The binder covers a helical surface of a DUF507 domain-containing protein from Microvirga. Two stretches of helix form the site, with exposed leucine, valine, alanine and phenylalanine side chains set among arginines, glutamates and histidines. The binder is a 122-residue nanobody, numbered sequentially along its chain and not by an antibody scheme.

Target sequence: MPKQSHPPYRMYSPSLDAMMREVLHTLGDIAFANEVELEKVEESVRDPDLRESIKDKIRTAHQQRRQPYVDLLETLRRQQHRQSFAA

Starting binder: QVQLQESGGGLVQPGGSLRLSCAASGYTLETYIDNWVRQAPGEGREWVSGISWDDGSTYYADSVKGRFTIARDNVKNTLYLLMDSLKSDDTAVYYCARYDLDPGTSTESFYWGQGTQVTVSS

The predicted pose of the binder on its target:
Amino acid sequence: MPKQSHPPYRMYSPSLDAMMREVLHTLGDIAFANEVELEKVEESVRDPDLRESIKDKIRTAHQQRRQPYVDLLETLRRQQHRQSFAA
Amino acid sequence: QVQLQESGGGLVQPGGSLRLSCAASGYTLETYIDNWVRQAPGEGREWVSGISWDDGSTYYADSVKGRFTIARDNVKNTLYLLMDSLKSDDTAVYYCARYDLDPGTSTESFYWGQGTQVTVSS
Repeated sequence: MPKQSHPPYRMYSPSLDAMMREVLHTLGDIAFANEVELEKVEESVRDPDLRESIKDKIRTAHQQRRQPYVDLLETLRRQQHRQSFAA
Repeated sequence: QVQLQESGGGLVQPGGSLRLSCAASGYTLETYIDNWVRQAPGEGREWVSGISWDDGSTYYADSVKGRFTIARDNVKNTLYLLMDSLKSDDTAVYYCARYDLDPGTSTESFYWGQGTQVTVSS
């Protein structure tokens, strides 16, 4: 399904775009912190079974922490598309 | 898949300036954040700066605010870090990294370059 045609850049709602940029930046910060935490466990825990168990707990916490921001980003994307059709 | 390659590192004197470049190629999602991250010897990685996919927002760690400038050329698909007033504490390997997320599938990715060395020494 092809996307709706727009001007070369999406300029319909600067405040909506700003919120999307901030949410994505926050998600990036959360993801970066998670990668650092996983790397520390990989480097410091020698027992393979314990290492993977700890990493799995980190991955679960990461998913829980990021999910509200993922949901918010999807909501903002849908709102952006609705505003694209209002013109 | 995104591929990233840094260049422009080198040896500079304290107070000097340097411009790092990061060439990006491959498939790119519509929205993402490009970042510079650095790692000093014996330390963990430290986030330095970020820029939104549309250049609408820029972000800086407190340690570099006012001295570093992030920029991107979307025609050349190249990310830059302009570093001024360099200090010995800025000595590190500098990586560019792209974070993207497809919120429909919740699929996130961090793509990393290989790094470029910056050494600030008198």

Every structure and effect reported here rests on a computed prediction, not on a measurement.

At the start, the binder's CDR2 gathers around target Arg21, its framework covers target Phe32, and CDR3 spans both helical stretches. Each design is built from the best one so far, called the parent, and compared with it.

## Design 1: positions 101 and 103

Once isoleucine is in place of Leu101 and leucine in place of Pro103, the binder is predicted to hold the target more tightly. Both CDR3 positions keep their partners: 101 rests on target Val70, and 103 on target Leu73, Glu74 and Arg77. The new shapes may fit this patch better, or losing proline may relax the loop, but the contacts don't settle the cause. Both substitutions carry forward into the new parent.

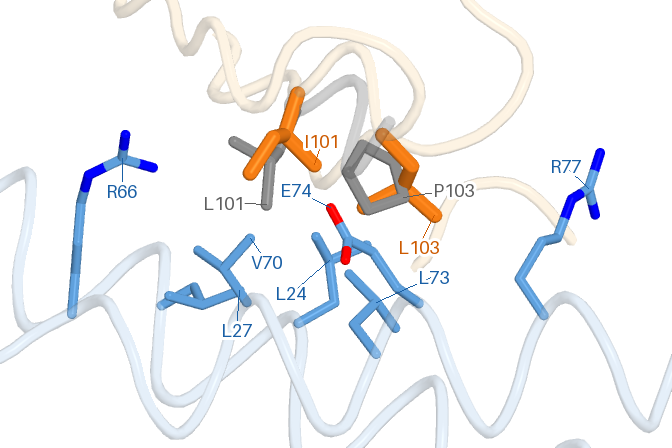
Leu101 to isoleucine and Pro103 to leucine near target Val70, Leu73, Glu74 and Arg77, with old side chains gray, new ones orange and target residues blue. Only one of the repeated predictions is pictured each time, with dashes for its possible hydrogen bonds; the text follows the consensus of the predictions, so the two can differ.

## Design 2: positions 59 and 103

Introduced into the parent, threonine in place of Tyr59 and histidine in place of Leu103 produce a large loss in predicted binding. The parent's Tyr59, in CDR2, hydrogen-bonds to target Glu22 and lies against target His25. Threonine is probably too short for that job, while histidine brings a polar ring toward target Leu73. The variant cannot be placed reliably, so both explanations are inferences.

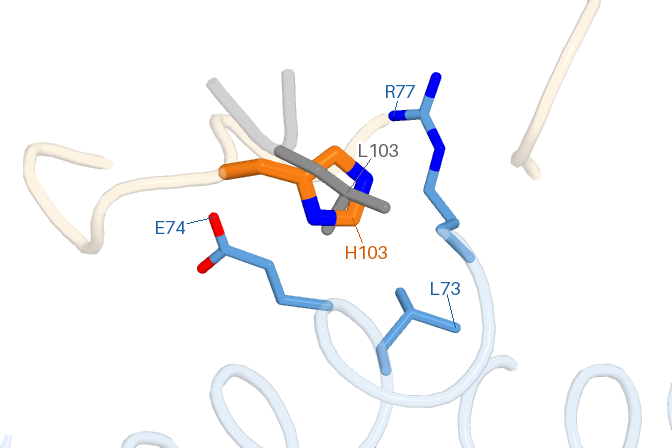
Histidine in place of Leu103, with target Leu73, Glu74 and Arg77.

## Design 3: positions 59 and 106

The computed verdict on valine in place of Tyr59 and glycine in place of Ser106 is a setback. Val59 only grazes target His25 and loses the bond to Glu22. Gly106 keeps the backbone hydrogen bond to target Arg66, which needs no side chain, but gives up serine's bond to target Glu74. Binder Trp47, Leu103 and Glu108 also lose some packing, and a new bond from binder Ser57 to target His25 apparently cannot compensate.

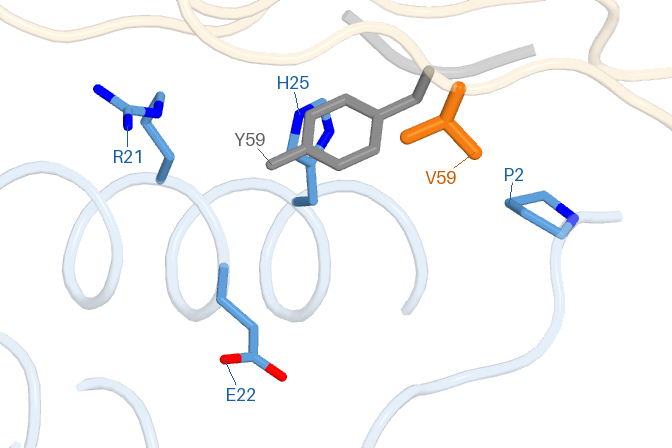
Valine in place of Tyr59, with target Arg21, Glu22 and His25.

## Design 4: positions 99 and 101

The variant with alanine in place of Tyr99 and valine in place of Ile101 shows much poorer modelled binding. In the parent, Tyr99 lies across target Leu24, Leu27, Gly28 and Ala31, where the small glycine and alanine leave room for a ring. No dependable pose emerges, but alanine presumably leaves that space empty while valine trims the contact with target Val70.

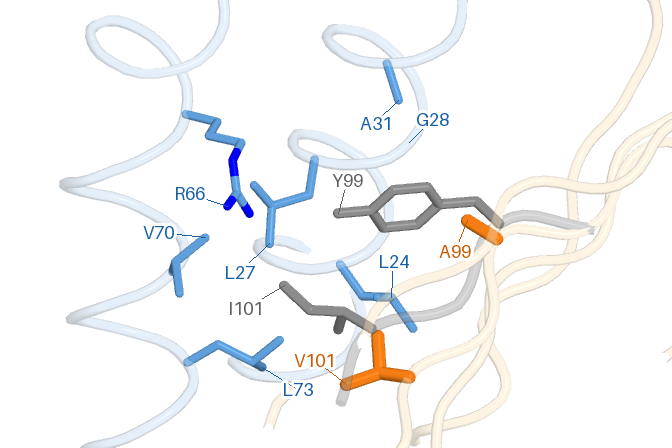
Tyr99 to alanine and Ile101 to valine, overlaid on the parent's pose near target Leu24, Gly28, Ala31 and Val70.

## Design 5: positions 32 and 103

With methionine in place of Tyr32 and histidine in place of Leu103, the binder is expected to bind far more loosely. The parent's Tyr32, in CDR1, just brushes target Leu24, whereas Leu103 sits against target Leu73, Glu74 and Arg77. Given design 2, I suspect the histidine, although it is never tested alone and this variant's placement is uncertain.

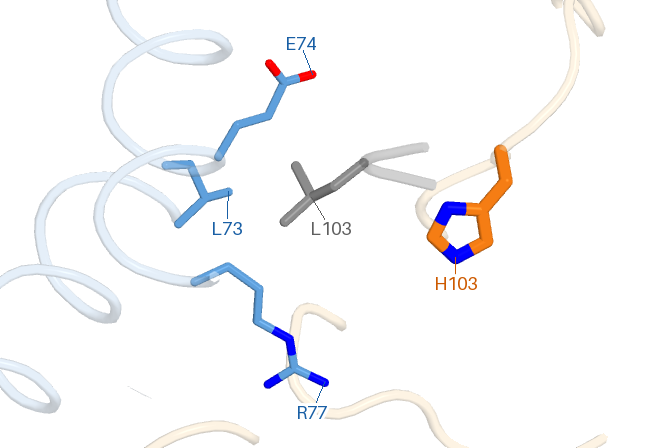
Histidine in place of Leu103, overlaid on the parent's pose beside target Leu73, Glu74 and Arg77.

## Design 6: positions 56 and 108

Putting serine in place of Gly56 and aspartate in place of Glu108 produces a steep drop in computed binding. Glu108 hydrogen-bonds to target His62 and forms a salt bridge with Arg66, while Gly56 only skims target Arg21. Neither replacement holds a consistent contact, and binder Trp47 and Trp53 lose packing too. Aspartate keeps the charge but is one methylene shorter, so reach may be part of the problem.

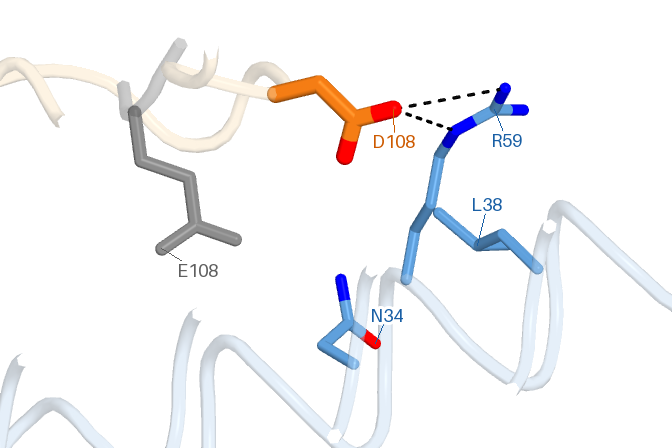
Aspartate in place of Glu108, with the parent overlaid on the variant's pose near target Asn34, Leu38 and Arg59.

## Design 7: positions 54 and 56

For asparagine in place of Asp54 and aspartate in place of Gly56, the prediction is a major setback. Asp54 forms a salt bridge with target Arg21, which the similarly sized but neutral asparagine cannot do. The new acid at 56 does not take over, and both residues hardly reach the arginine. Binder Trp53 also leaves target Met20, suggesting that CDR2 is less well seated.

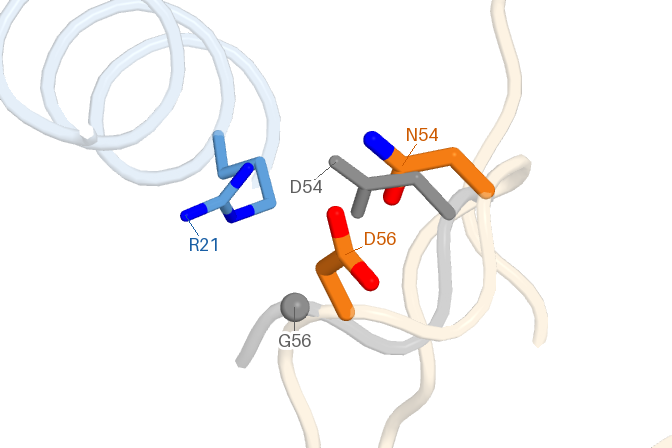
Asp54 to asparagine and Gly56 to aspartate, beside target Arg21.

## Design 8: positions 33 and 101

The variant with valine in place of Ile33 and leucine in place of Ile101 shows far weaker predicted binding. Valine removes a carbon from a side chain that rests on target Leu24 and His25, and leucine restores the starting residue beside target Val70. These conservative changes may disturb a close fit, but there is no trustworthy pose to explain so large an effect.

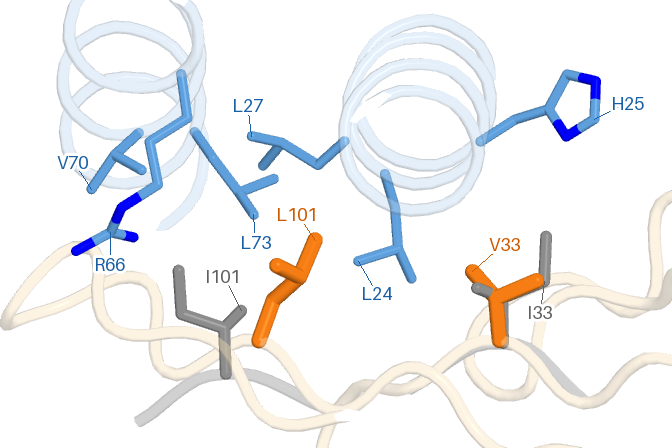
Ile33 to valine and Ile101 to leucine, overlaid on the parent's pose near target Leu24, His25 and Val70.

## Design 9: positions 54 and 59

Once glutamine is in place of Asp54 and isoleucine in place of Tyr59, the modelled grip is much looser. The pair removes both the charge that meets target Arg21 and the hydroxyl-bearing ring that meets target Glu22 and His25. CDR2 plausibly loses two anchors together, though the resulting arrangement is unresolved.

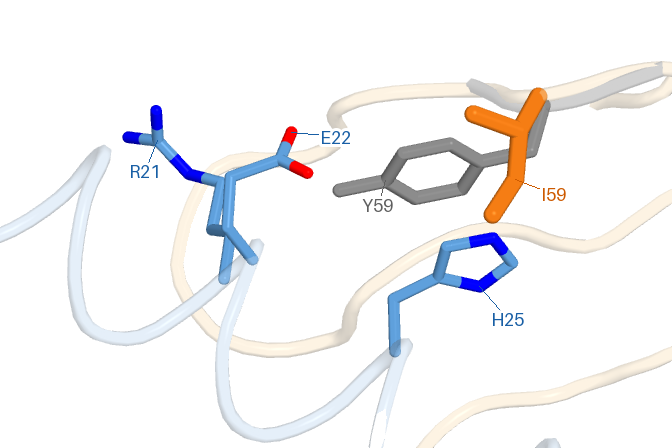
Isoleucine in place of Tyr59, overlaid on the parent's pose with target Arg21, Glu22 and His25.

## Design 10: positions 52 and 54

In the parent, phenylalanine in place of Ser52 and serine in place of Asp54 produce a large predicted loss of binding. Both original residues sit against target Arg21. A bulky ring at 52 could crowd the arginine just as the change at 54 takes away its charge partner, but the pose is too uncertain to confirm this.

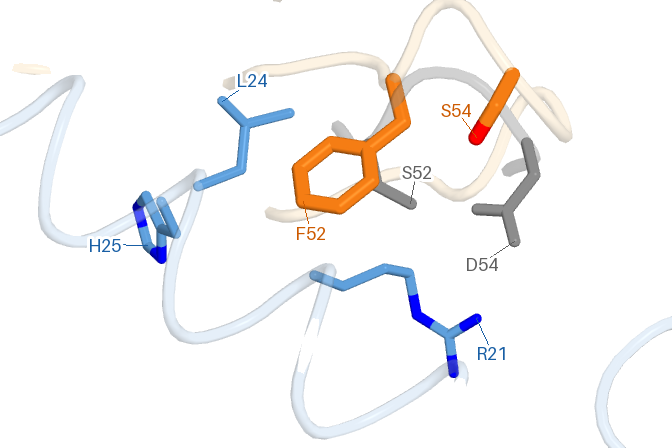
Ser52 to phenylalanine and Asp54 to serine, with target Arg21, Leu24 and His25.

## Design 11: positions 29 and 53

Serine in place of Leu29 and tyrosine in place of Trp53 add up to a roughly neutral change in predicted binding. Position 29 has no lasting target contact either way. Trp53 touches target Met20, Arg21 and Leu24, while tyrosine keeps only Leu24, so the larger ring's extra coverage seems dispensable. With no clear gain, the parent stays.

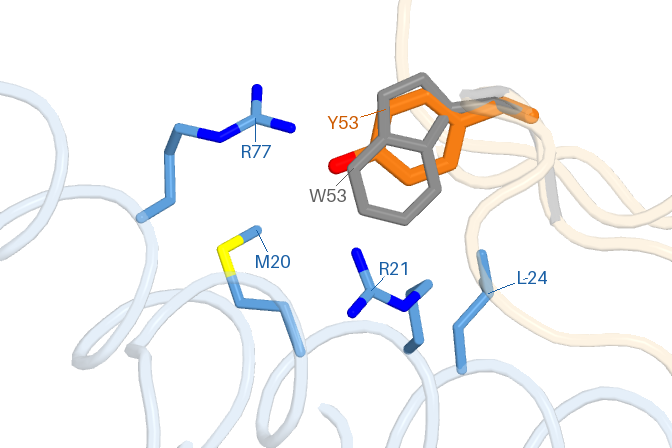
Tyrosine in place of Trp53, with target Met20, Arg21 and Leu24.

## Design 12: positions 30 and 59

The variant with glutamine in place of Glu30 and serine in place of Tyr59 shows much poorer computed binding. Glu30, paired with target Arg10 at the start, bridges to target Arg77 in the parent, and neutral glutamine drops that link. Ser59 loses target Glu22 and scarcely meets His25. The damage appears to spread, since binder framework residue Arg45 also leaves target Phe32 and Glu39.

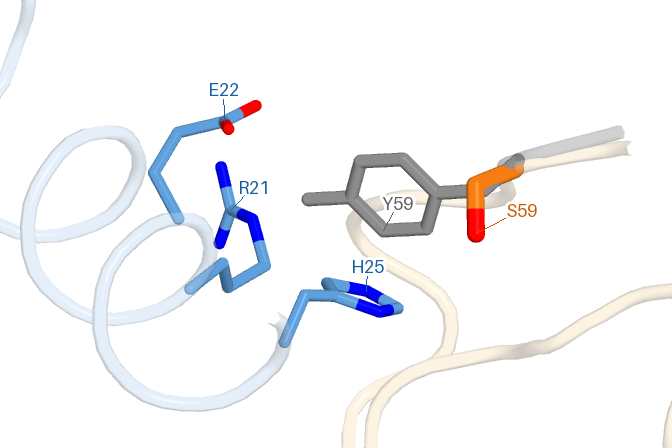
Serine in place of Tyr59, with target Arg21, Glu22 and His25.

## Design 13: positions 30 and 99

With methionine in place of Glu30 and serine in place of Tyr99, the binder is predicted to bind far more weakly. Methionine cannot form the salt bridge to target Arg77, and small, polar serine is an unlikely cover for the patch around target Gly28. Either could be costly, and no reliable pose helps to separate them.

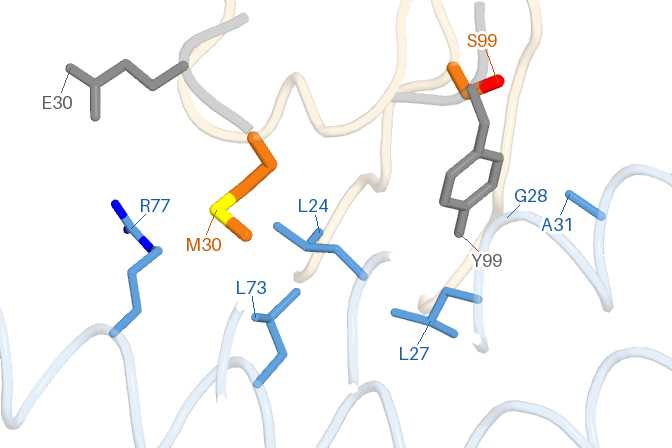
Glu30 to methionine and Tyr99 to serine, with target Leu24, Gly28, Ala31 and Arg77.

## Design 14: positions 101 and 103

Introducing tryptophan in place of Ile101 and isoleucine in place of Leu103 produces a sharp fall in modelled binding. Both are hydrophobic, so that property alone seems insufficient near target Val70 and Leu73. Tryptophan may be too large, or isoleucine's branch near the backbone may sit badly at 103. The complex is too poorly defined to say.

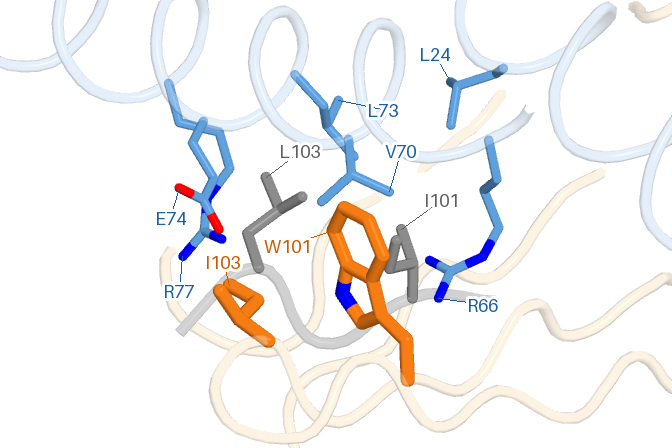
Ile101 to tryptophan and Leu103 to isoleucine, with target Val70, Leu73, Glu74 and Arg77.

## Design 15: positions 106 and 110

The computed verdict on glutamine in place of Ser106 and tyrosine in place of Phe110 is an improvement. Gln106 keeps the backbone bond to target Arg66 and the bond to Glu74, and its longer side chain adds a hydrogen bond to target Gln67 and packing against Val70. Tyr110 covers target Ala31, Phe32 and Glu35 as phenylalanine does. The new contacts point toward glutamine, but neither substitution is tested alone. Both carry forward into the new parent.

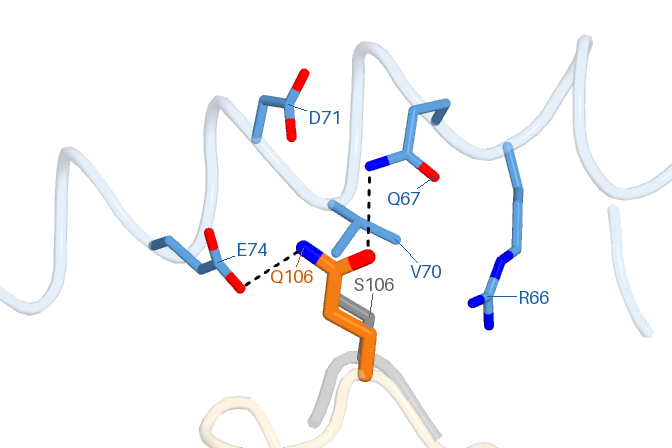
Glutamine in place of Ser106, with target Arg66, Gln67, Val70 and Glu74.

## Design 16: positions 101 and 108

The variant with leucine in place of Ile101 and aspartate in place of Glu108 shows much weaker predicted binding. Leu101 trades packing against target Val70 for glancing contacts nearby. Asp108 keeps the salt bridge to target Arg66 but loses His62, and binder Tyr59 leaves target Glu22. Together with designs 6 and 8, this suggests that branching and length matter even when the chemistry is conserved.

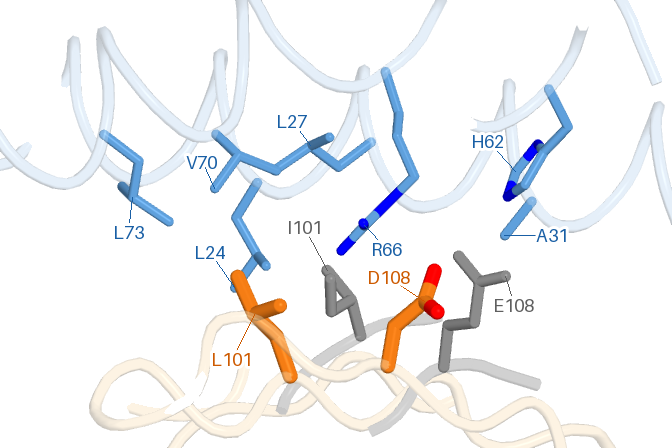
Ile101 to leucine and Glu108 to aspartate, with target His62, Arg66, Val70 and Leu73.

## Design 17: positions 99 and 108

Once valine is in place of Tyr99 and tyrosine in place of Glu108, the expected hold on the target is far looser. Valine probably cannot span target Leu24 through Ala31 as the ring does, and tyrosine at 108 offers target Arg66 no negative charge. This reasoning comes from the parent, since the variant has no convincing placement.

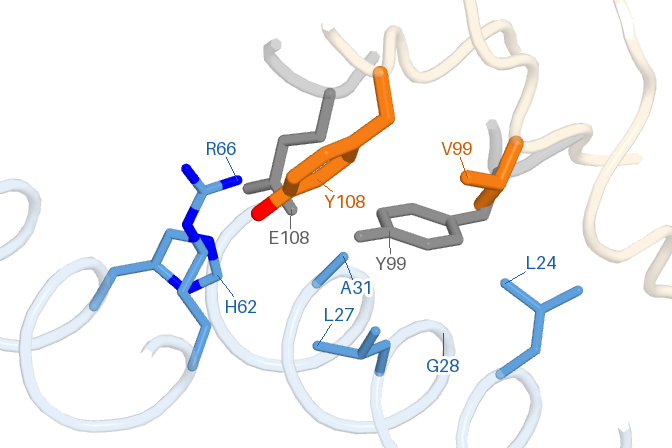
Tyr99 to valine and Glu108 to tyrosine, overlaid on the parent's pose near target Leu24, Gly28, His62 and Arg66.

## Design 18: positions 52 and 99

Added to the parent, glycine in place of Ser52 and tryptophan in place of Tyr99 produce a loss in predicted binding. Trp99 still covers target Leu24, Leu27, Gly28 and Ala31, which may explain why the loss is milder than in designs with small residues there. However, Gly52 lets go of target Arg21, binder Trp53 and Asp54 stop packing against it, and binder Ile33 loses target His25.

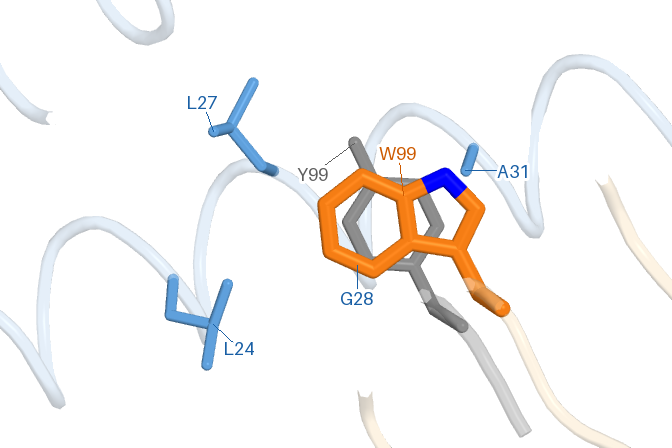
Tryptophan in place of Tyr99, with target Leu24, Leu27, Gly28 and Ala31.

## Design 19: positions 54 and 56

For glutamine in place of Asp54 and aspartate in place of Gly56, the prediction is a setback. Gln54 only brushes target Arg21 and Gln80, but this time Asp56 takes up the salt bridge to Arg21. That may soften the loss relative to design 7, although the two have different parents. Neither substitution is kept.

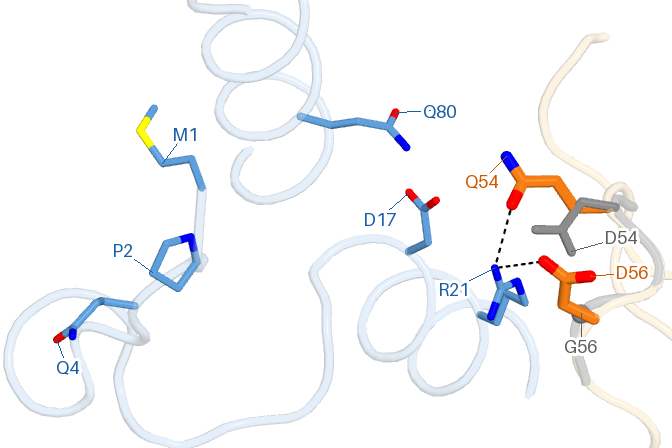
Asp54 to glutamine and Gly56 to aspartate, with target Asp17, Arg21 and Gln80.

## What the predictions favor

The best overall is design 15, which is predicted to bind far better than the start. It differs from the start by Ile101, Leu103, Gln106 and Tyr110, all in CDR3.

Final binder: QVQLQESGGGLVQPGGSLRLSCAASGYTLETYIDNWVRQAPGEGREWVSGISWDDGSTYYADSVKGRFTIARDNVKNTLYLLMDSLKSDDTAVYYCARYDIDLGTQTESYYWGQGTQVTVSS

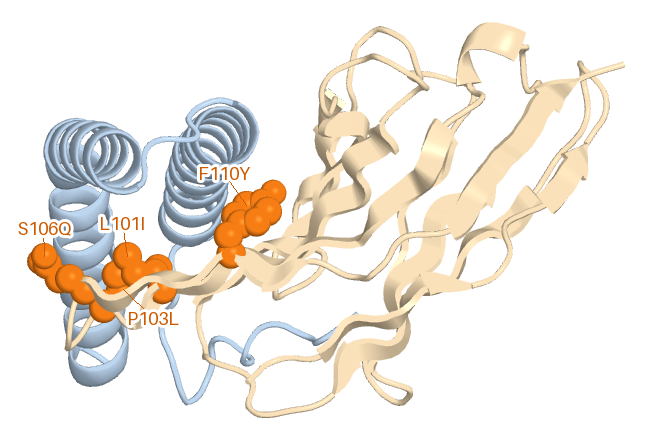
The whole final complex, with the target pale blue, the binder pale orange and side chains that differ from the start as orange spheres.

In CDR3, the predictions favor an aromatic ring at 99, preferably tyrosine, over target Gly28 and its neighbors. They also favor medium-sized aliphatic residues, Ile101 and Leu103, against target Val70 and Leu73. Polar side chains seem to need reach, with Gln106 extending to target Gln67 and Glu74, and Glu108 to target His62 and Arg66. A ring at 110 joins the binder's unvaried Val37, Arg45, Trp47 and Trp112 around target Phe32.

In the other loops, the favored binder pairs Asp54 with target Arg21 and Glu30 with target Arg77. It keeps a small serine at 52, Ile33 against target Leu24 and His25, and Tyr59 against target Glu22 and His25. Positions 29 and 53 appear more forgiving.

Because the substitutions come in pairs, each single-position preference is an inference. Taken together, the predictions argue against shrinking the rings at 59 and 99, neutralizing the acids that face target arginines, shortening Glu108, adding bulk at 52 or 101, or putting histidine at 103.